# An antibody against an L7Ae-family protein: reading the interface

The binder covers a patch of helices and loops, with a little strand, where hydrophobic side chains lie beside several arginines. The target is a ribosomal protein L7Ae/L30e/S12e/Gadd45 domain-containing protein from a Clostridiales bacterium, and the binder is an antibody Fv. The structures and binding effects described here may be plausible, but all are computed and none is measured.

Target sequence: MNDQKVKGMIGLAVRARQAAAGSDACRILIRSGECGVLLIDSGTADNTRKKAEEMCERTGTPRRILPEGLIEAATGKSNMILGIRKGSFAEQILKESMNEE

Starting design: VH: DVQLQESGPSLVKPSQTLSLTCSVTGDSISNDAWSWIRKFPGNRLEYMGYVSDDGDTGYNPSLKSRISITRDTSKNQYYLDLNSVTTEDTATYYCANYGLDYWGQGTLVTVSA VL: DIVLTQSPATLSVTPGNSVSLSCRASQSIGTNLHWYQQKSHESPRLLIKYASTLASGIPSRFSGSGSGTDFTLSINSVETEDFGMYFCQQAYSMLLTFGGGTKLEIK

The two are predicted to dock like this:
Amino acid sequence: MNDQKVKGMIGLAVRARQAAAGSDACRILIRSGECGVLLIDSGTADNTRKKAEEMCERTGTPRRILPEGLIEAATGKSNMILGIRKGSFAEQILKESMNEE
Amino acid sequence: DVQLQESGPSLVKPSQTLSLTCSVTGDSISNDAWSWIRKFPGNRLEYMGYVSDDGDTGYNPSLKSRISITRDTSKNQYYLDLNSVTTEDTATYYCANYGLDYWGQGTLVTVSA
Amino acid sequence: DIVLTQSPATLSVTPGNSVSLSCRASQSIGTNLHWYQQKSHESPRLLIKYASTLASGIPSRFSGSGSGTDFTLSINSVETEDFGMYFCQQAYSMLLTFGGGTKLEIK
């Protein structure tokens, strides 16, 4: 994963109003069918992460675990979970954040 | 309060390069991504392209390699260069942030012999 | 490349009447469609976000609807200050695009 490129794409998405920050906003975005990817900080508490992952699995929403602090660096906010609307922002973030472990 | 102001020539000859400056006040240009938009005499808007907060660019394919958007963080300015202009490039040019929340007043550029 | 097609190009209306403006996308963009107003001698102003959400400070006579490819901006009981240009804009793509615009003018 190229951290700087992913950070830059998240930053553009935020500036274009393509991002929903925090658990409540992300839940709304996912339930509307408009979420293209859910981004989760690797430092997120286990119960919060598990709830987010369960919601993604139930709805078929892609998800990515990102390096600790990357979402905060990109958004300037302390939210640990960020939803990106469907479109080229989400598609490029998925491509650039693919973890081929 | 973020404010944007376009500056540059109002008249450019065909085949020359149109160069415009956007001066930003009220925030650092490093804190956002920035756009150029133009409005043709028929009131059609065209999104020209952006420069991101890390310096990456994205350009409208219709402008191909004629367009360059750059920035100078020390002057808190960003720039438009449009090469090889024709009379069809006559328009009012706007600078704006990427989210299109803050717009300059616009500057009319006429391309004429 | 996402093309937004607005119709009609010009719409003449008597104040007090209601109108609807159309925007069609060349591909599905979900609800990722915003509406801008530009009055004479002014810069564009955001009216509607995400197809149907009113921007802050916008009168409730404005409303938006649609998803996918077909979108509508409605103005209930047009007022004289509403005359001007209306543009749809998509942010589904990182390269933003505008529709061709609809001019709303007094009949």
């Amino acid at each position: 994963m190229n951290d700087q490129k992913v950070k830059g794409m998240i930053g553009l998405a935020v500036r274009a109003r393509q991002a929903a920050a925090g658990s409540d906003a992300c839940r709304i975005l996912i339930r509307s069918g408009e979420c293209g990817v859910l981004l989760i900080d690797s430092g997120t508490a286990d119960n919060t992460r598990k709830k987010a992952e369960e919601m993604c699995e139930r709805t078929g929403t892609p998800r990515r675990i990102l390096p600790e602090g990357l979402i905060e660096a990109a958004t300037g906010k302390s939210n640990m979970i960020l939803g990106i609307r469907k479109g080229s922002f989400a598609e490029q973030i998925l491509k650039e954040s693919m973890n081929e472990e | 309060d973020v404010q944007l102001q376009e500056s540059g020539p109002s008249l450019v000859k065909p085949s020359q390069t149109l160069s415009l400056t956007c001066s930003v006040t009220g925030d650092s240009i490093s804190n956002d991504a920035w756009s150029w938009i133009r409005k043709f005499p028929g009131n059609r808007l065209e999104y020209m392209g952006y420069v991101s907060d890390d310096g990456d660019t994205g350009y409208n394919p219709s402008l191909k390699s004629r367009i360059s958007i750059t920035r100078d963080t020390s002057k808190n300015q960003y720039y438009l260069d449009l090469n090889s202009v024709t009379t069809e490039d006559t328009a009012t040019y706007y600078c704006a942030n990427y989210g299109l929340d803050y717009w300059g007043q616009g500057t009319l550029v006429t391309v004429s012999a | 490349d996402i093309v937004l097609t607005q119709s009609p190009a010009t719409l003449s209306v008597t104040p007090g009447n209601s109108v609807s403006l159309s925007c069609r996308a060349s591909q599905s963009i979900g609800t990722n469609l915003h509406w801008y107003q530009q009055k004479s001698h002014e810069s564009p102003r955001l009216l509607i976000k995400y197809a149907s959400t009113l921007a802050s400070g916008i009168p409730s006579r404005f409303s938006g609807s649609g998803s996918g490819t077909d979108f509508t901006l409605s103005i209930n009981s047009v007022e004289t200050e509403d005359f001007g240009m209306y543009f749809c804009q998509q942010a589904y793509s990182m390269l933003l695009t505008f529709g061709g615009g609809t001019k709303l003018e007094i009949k």

H: and L: mark the antibody's heavy and light chains, each numbered sequentially, and residues without a prefix belong to the target. Each design is made from the running best and compared with it.

## The heavy-chain loops near R15 and R17

In the starting design, H:Y98 in CDR-H3 lies against L12, R15, A16 and F89, while H:D54 in CDR-H2 only grazes Q4 and G8. Should H:D54→G + H:Y98→G be avoided?

Not necessarily; predicted binding is about the same, and the starting design stays. H:G54 has no stable contact, and H:G98 just brushes R15 and A16. The H:D32–R15 salt bridge and the L:Y36–R17 hydrogen bond go, but H:A33 and the H:G99 backbone engage R15, and L:M94 reaches M9. These gains may offset the missing ring.

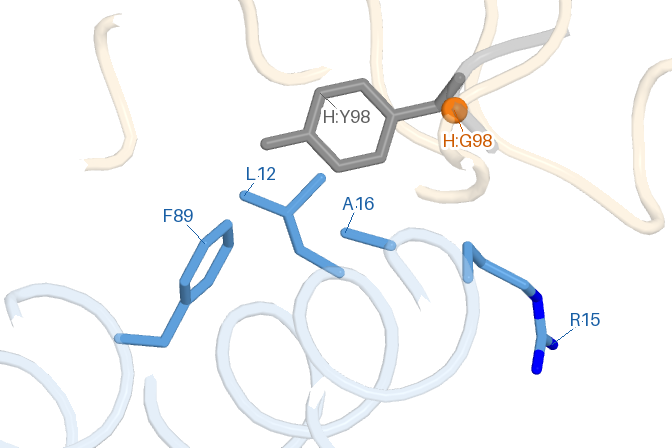
H:Y98→G near L12, R15, A16 and F89, with the old side chain gray, the new one orange and target residues blue. The close-ups each come from a single predicted structure, whose polar contacts are dashed; the text counts only contacts that most of the models share.

H:D53 in CDR-H2 forms a salt bridge with R15. Is H:D53→Y predicted to strengthen or weaken binding?

Neither; predicted binding holds, and the edit is not kept. The tyrosine rests against G11 and L12 and hydrogen-bonds to R15 and the G11 backbone, while H:Y98 loses contact with R15. The added surface and hydrogen bonds seem to make up for the lost charge pair.

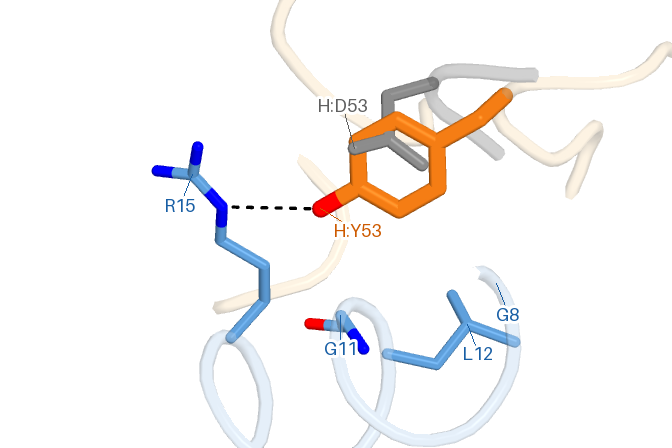
H:D53→Y beside G8, G11, L12 and R15.

H:G99 in CDR-H3 hydrogen-bonds to R17 through its backbone, and L:Q89 in CDR-L3 lightly touches the same arginine. Is H:G99→I + L:Q89→S likely to gain or lose affinity?

It is predicted to lose a great deal, and both edits are dropped. H:I99 presses against A16 and R17 without the hydrogen bond, and L:S89 has no lasting contact. R17 ends up near the like charge of L:K49, while the H:D32–R15 bridge and the contacts of L:T31 with E34 vanish. A branched side chain may crowd this spot, though the serine could share the blame.

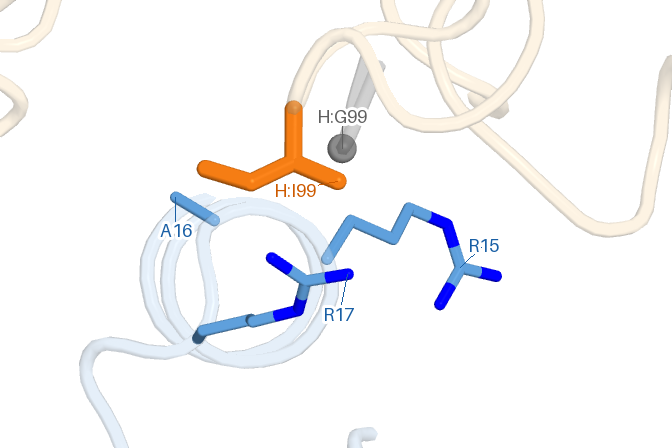
H:G99→I beside R15, A16 and R17.

## Both chains around L12 to Q18 and the neighbouring loops

H:Y50 in CDR-H2 sits against L12, and L:A91 in CDR-L3 only skims A16, Q18 and F89. Is H:Y50→W + L:A91→N a neutral change?

No, it is predicted to be beneficial, and this design becomes the running best. H:W50 still covers L12, while L:N91 hydrogen-bonds to the A16 backbone and, through both side chain and backbone, to Q18. L:N32 gains a bond to R85, and H:A33 and H:G99 engage R15, although L:Y36 lets go of R17. An amide plausibly suits this polar loop better than a methyl group, but this design cannot separate the two edits.

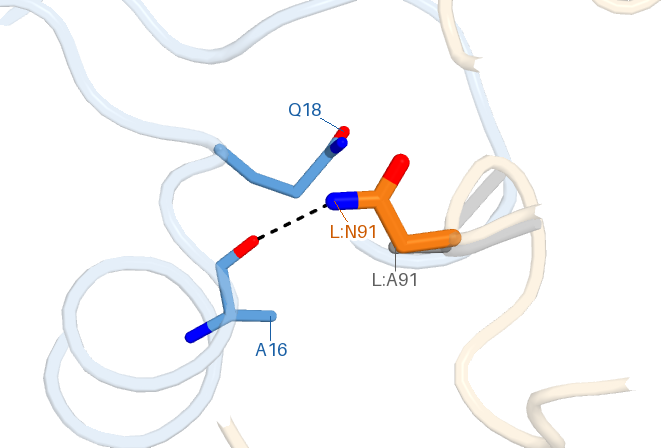
L:A91→N next to A16 and Q18.

In the running best, H:G99 makes a backbone-to-backbone hydrogen bond with R15. Should H:G99→A be avoided?

No, it boosts predicted binding and is carried forward. The alanine gives up that bond and nestles against R17. Given the earlier isoleucine design, the likely reading is that a methyl group fills a small space where a larger side chain may not fit.

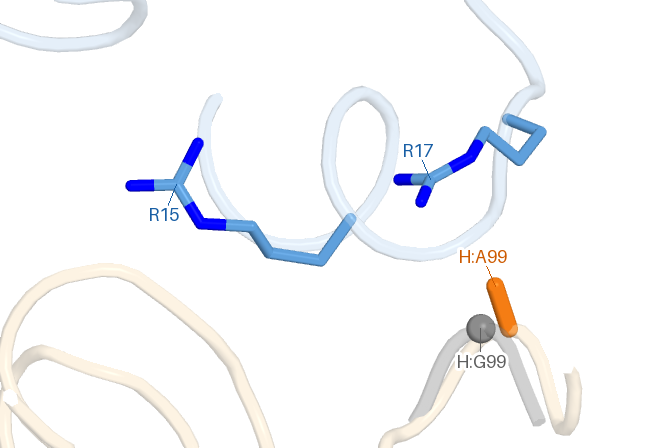
H:G99→A near R15 and R17.

L:G30 in CDR-L1 makes only glancing contact with E34. Is L:G30→Y predicted to strengthen or weaken binding?

Neither; predicted binding stays about level, so glycine remains. The ring leans on K86, but contact with a flexible lysine, probably at the rim of the interface, seems to be worth little.

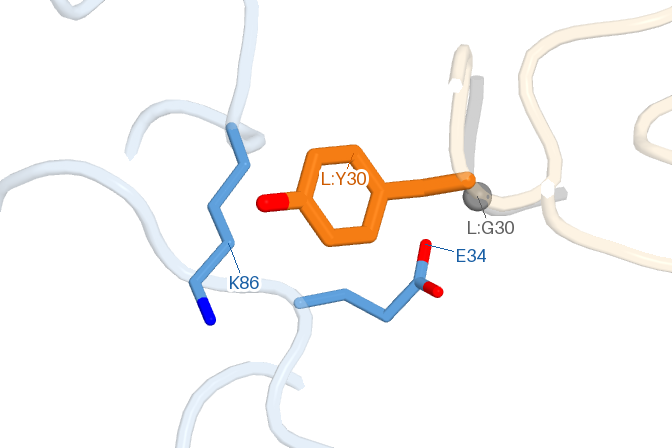
L:G30→Y near E34 and K86.

H:Y98 still contacts L12, R15, A16 and F89, and L:N91 holds its hydrogen bonds to A16 and Q18. Is H:Y98→W + L:N91→G likely to gain or lose affinity?

The prediction is a heavy loss, and the pair is discarded. The complex cannot be modelled reliably, so there are no new contacts to interpret. Tryptophan may be too large here, and glycine has no amide to offer the loop; either or both could be responsible.

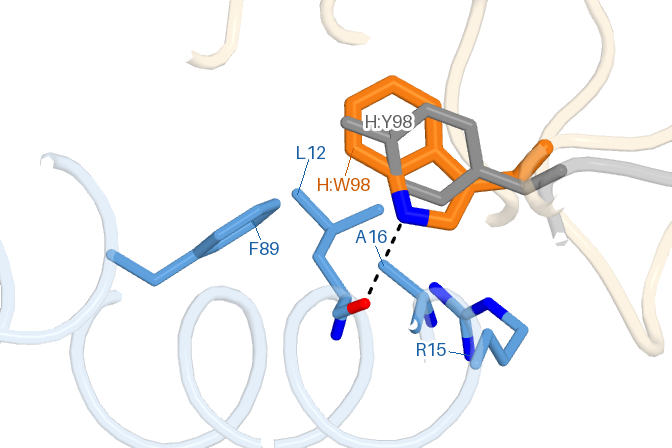
H:Y98→W, with target residues L12, R15, A16 and F89.

The next design changes only L:N91, the hydrogen-bond partner of A16 and Q18, back to its starting residue. Is L:N91→A neutral for binding?

No, it is predicted to be strongly detrimental, so asparagine stays. Alanine merely grazes A16, Q18 and F89, and the L:N32–R85 bond disappears. A new bond from the H:A99 backbone to R17 does not compensate. This single edit shows that the running best depends on L:N91, probably for its polar contacts.

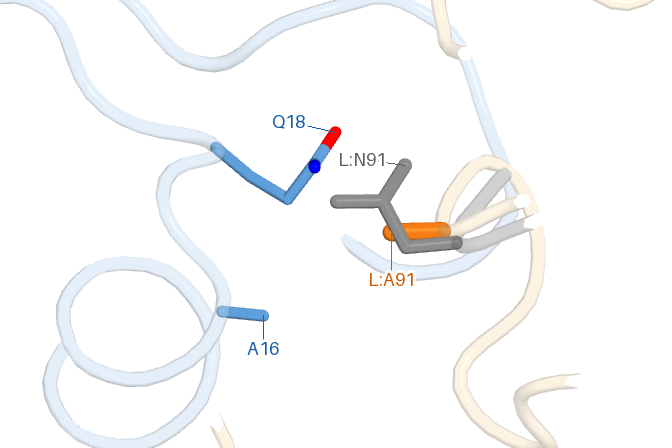
L:N91→A next to A16 and Q18.

In CDR-H3, H:Y98 spans L12, R15, A16 and F89, and H:D101 forms a salt bridge with R17. Should H:Y98→I + H:D101→E be avoided?

No, predicted binding improves, and both edits join the running best. H:I98 keeps L12, R15 and A16 but no longer reaches F89, and H:E101 preserves the salt bridge. The L:T31 backbone bonds to E34 again, while L:N32 loses its bond to Q18 and L:N91 keeps only its backbone bond there. A compact hydrophobic group and a longer acid may fit more comfortably, but the contacts do not clearly explain the gain, and neither edit can claim it alone.

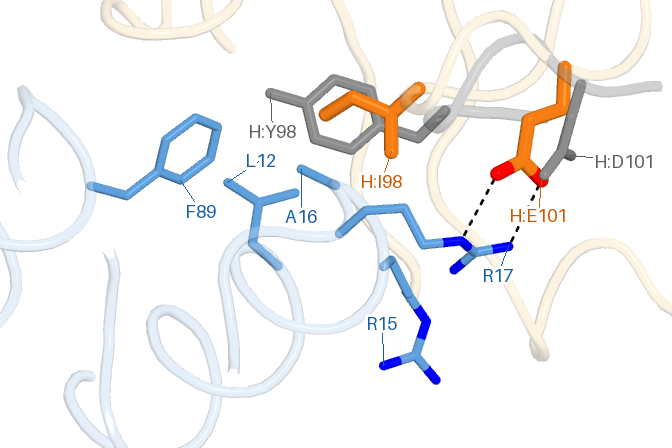
H:Y98→I + H:D101→E among L12, R15, A16, R17 and F89.

## CDR-L3 and the stretch from K86 to Q92

L:S93 in CDR-L3 has just a faint contact with S88. Is L:S93→G predicted to strengthen or weaken binding?

It is predicted to weaken it sharply, and serine stays. The glycine only brushes S88 and F89, but its neighbour L:M94 loses both its backbone hydrogen bond to S88 and its contact with Q92. Glycine probably loosens the loop, which suggests that a residue can matter by positioning those around it.

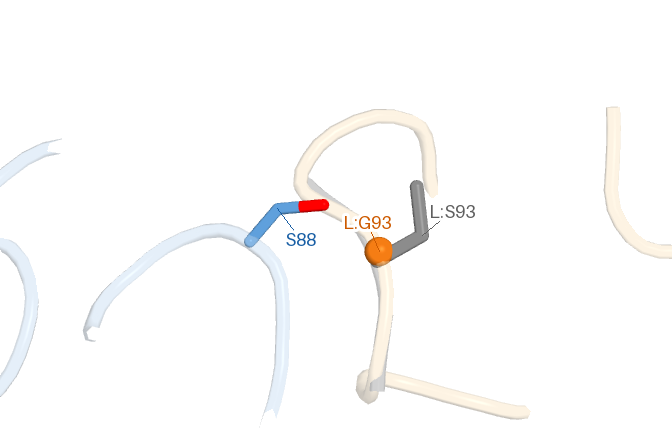
L:S93→G beside S88.

H:E101 pairs with R17, while L:M94 lies across M9, S88, F89 and Q92 and bonds to S88 through its backbone. Is H:E101→D + L:M94→I likely to gain or lose affinity?

A large loss is predicted, and the running best is unchanged. H:D101 retains the salt bridge. L:I94 keeps the backbone bond, but its side chain meets only L12 and F89. L:N91 regains a bond to Q18, and L:T31 loses its backbone bond to E34. Methionine's long, flexible chain may cover this surface better than a branched one, though the shorter acid could also contribute.

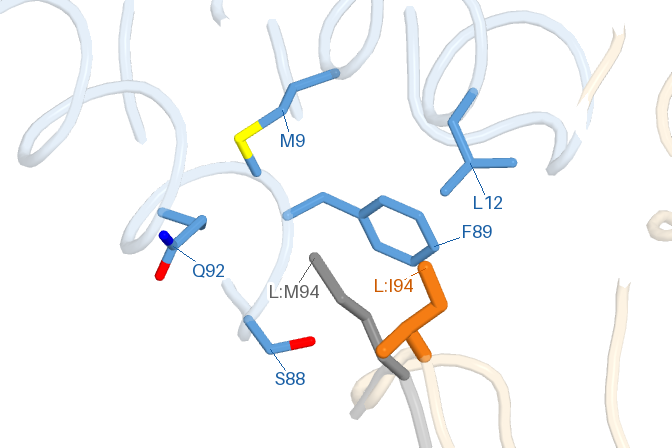
L:M94→I among M9, L12, S88, F89 and Q92.

L:G30 lies at the fringe of E34, and L:M94 again starts out against M9, S88, F89 and Q92. Is L:G30→N + L:M94→T a neutral change?

No, predicted binding falls, and neither edit is kept. L:N30 only skims E34 and K86, and L:T31 again loses its backbone bond to E34. L:T94 holds S88 and F89, backbone bond included, but falls short of M9 and Q92. Both methionine replacements lose those two contacts, which points to reach as the likely cause, although neither is tested alone.

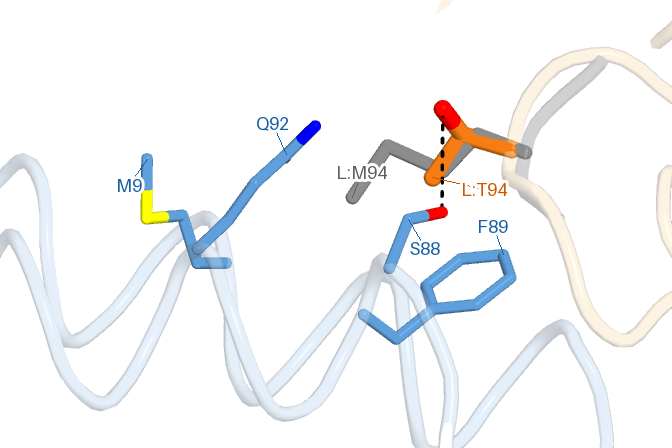
L:M94→T near M9, S88, F89 and Q92.

L:Y92 in CDR-L3 rests its ring on K86 and G87, and its backbone bonds to that of S88. Should L:Y92→G be avoided?

Yes, predicted binding drops steeply, so tyrosine is retained. Glycine keeps the backbone bond but leaves K86 and G87 uncovered, and L:M94 loses its own bond to S88. New bonds from L:N32 to Q18 and the K86 backbone do not make up the difference. The ring probably both covers the target's loop and steadies CDR-L3.

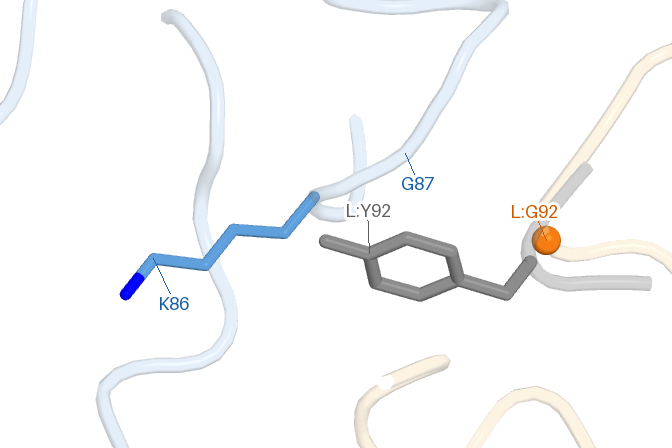
L:Y92→G beside K86 and G87.

## CDR-H1, CDR-L1 and CDR-L2

By now H:D32 in CDR-H1 is only in slight contact with R15, as L:G30 is with E34. Is H:D32→S + L:G30→T predicted to strengthen or weaken binding?

Neither; the prediction hardly moves, and the edits are left behind. H:S32 still grazes R15, and L:T30 leans on K86. H:A99 shifts from R17 to A16, H:E101 makes closer contact with R17 as L:Y50 makes less, and the L:T31 backbone bond to E34 goes. Both edited positions seem peripheral enough to tolerate change.

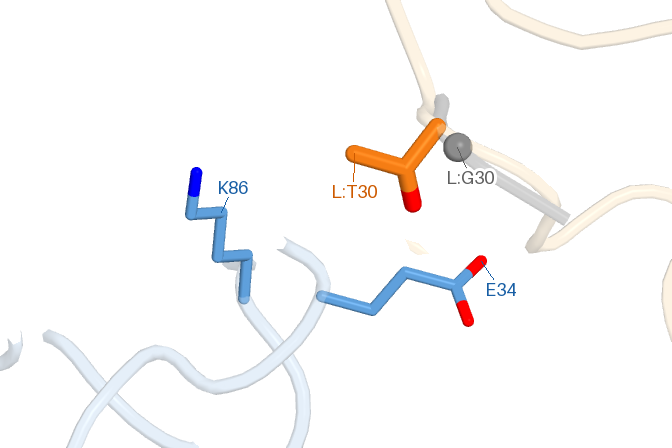
L:G30→T near E34 and K86.

L:Y50 in CDR-L2 lies against R17 and R85 and hydrogen-bonds to the R17 backbone. Is L:Y50→H likely to gain or lose affinity?

Likely neither; predicted affinity holds, and tyrosine stays. Histidine reproduces all of those contacts, so a smaller polar ring appears sufficient. L:N32 bonds to Q18 and L:N91 to the A16 backbone, perhaps offset by the positive L:K49 coming close to R17.

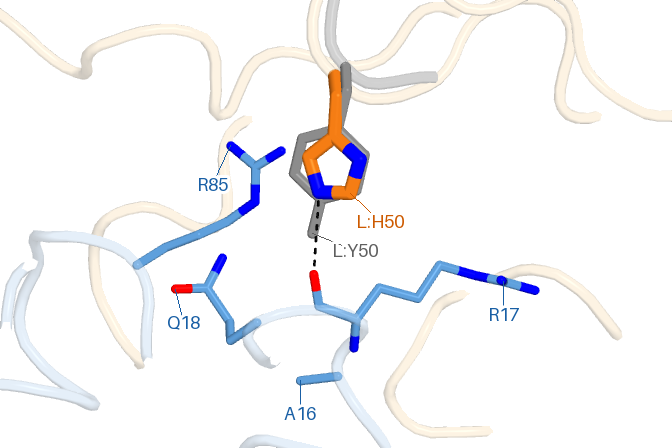
L:Y50→H among A16, R17, Q18 and R85.

## The complete interface

The overall best design carries H:Y50→W + H:Y98→I + H:G99→A + H:D101→E + L:A91→N. It is predicted to bind far better than the starting design, and its interface is modelled with confidence.

Final design: VH: DVQLQESGPSLVKPSQTLSLTCSVTGDSISNDAWSWIRKFPGNRLEYMGWVSDDGDTGYNPSLKSRISITRDTSKNQYYLDLNSVTTEDTATYYCANIALEYWGQGTLVTVSA VL: DIVLTQSPATLSVTPGNSVSLSCRASQSIGTNLHWYQQKSHESPRLLIKYASTLASGIPSRFSGSGSGTDFTLSINSVETEDFGMYFCQQNYSMLLTFGGGTKLEIK

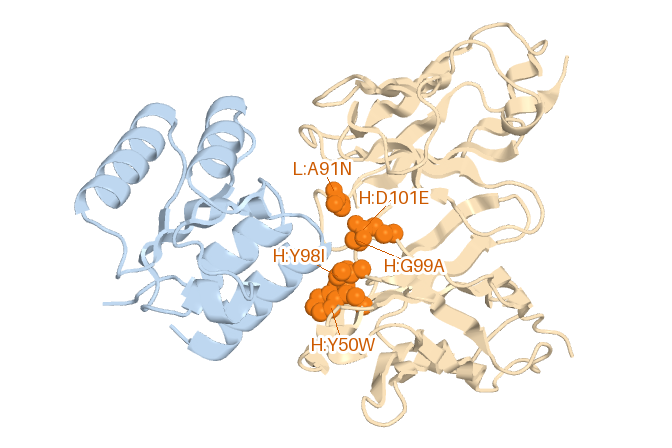
The whole final complex, with the target pale blue, the binder pale orange and the side chains that differ from the start shown as orange spheres.

## What this target wants from a binder

Around L12, R15 and A16, the predictions favor hydrophobic cover, supplied by H:W50 and H:I98, although neither is tested alone. R17 is best served by a small side chain, H:A99, with an acid at H:101 and a polar ring, tyrosine or histidine, at L:50. R15 accepts either aspartate or tyrosine at H:53, and L:30 and H:32 appear fairly tolerant.

The clearest predicted preferences lie in CDR-L3: asparagine at L:91 facing Q18, tyrosine at L:92 over K86 and G87, and serine at L:93, apparently to hold the loop against S88. A long methionine at L:94, reaching M9, F89 and Q92, also seems favored.

The predictions argue against alanine at L:91 and glycine at L:92 or L:93. Less certainly, because these edits come in pairs, they also disfavor branched side chains at L:94 or H:99, and tryptophan at H:98 combined with glycine at L:91.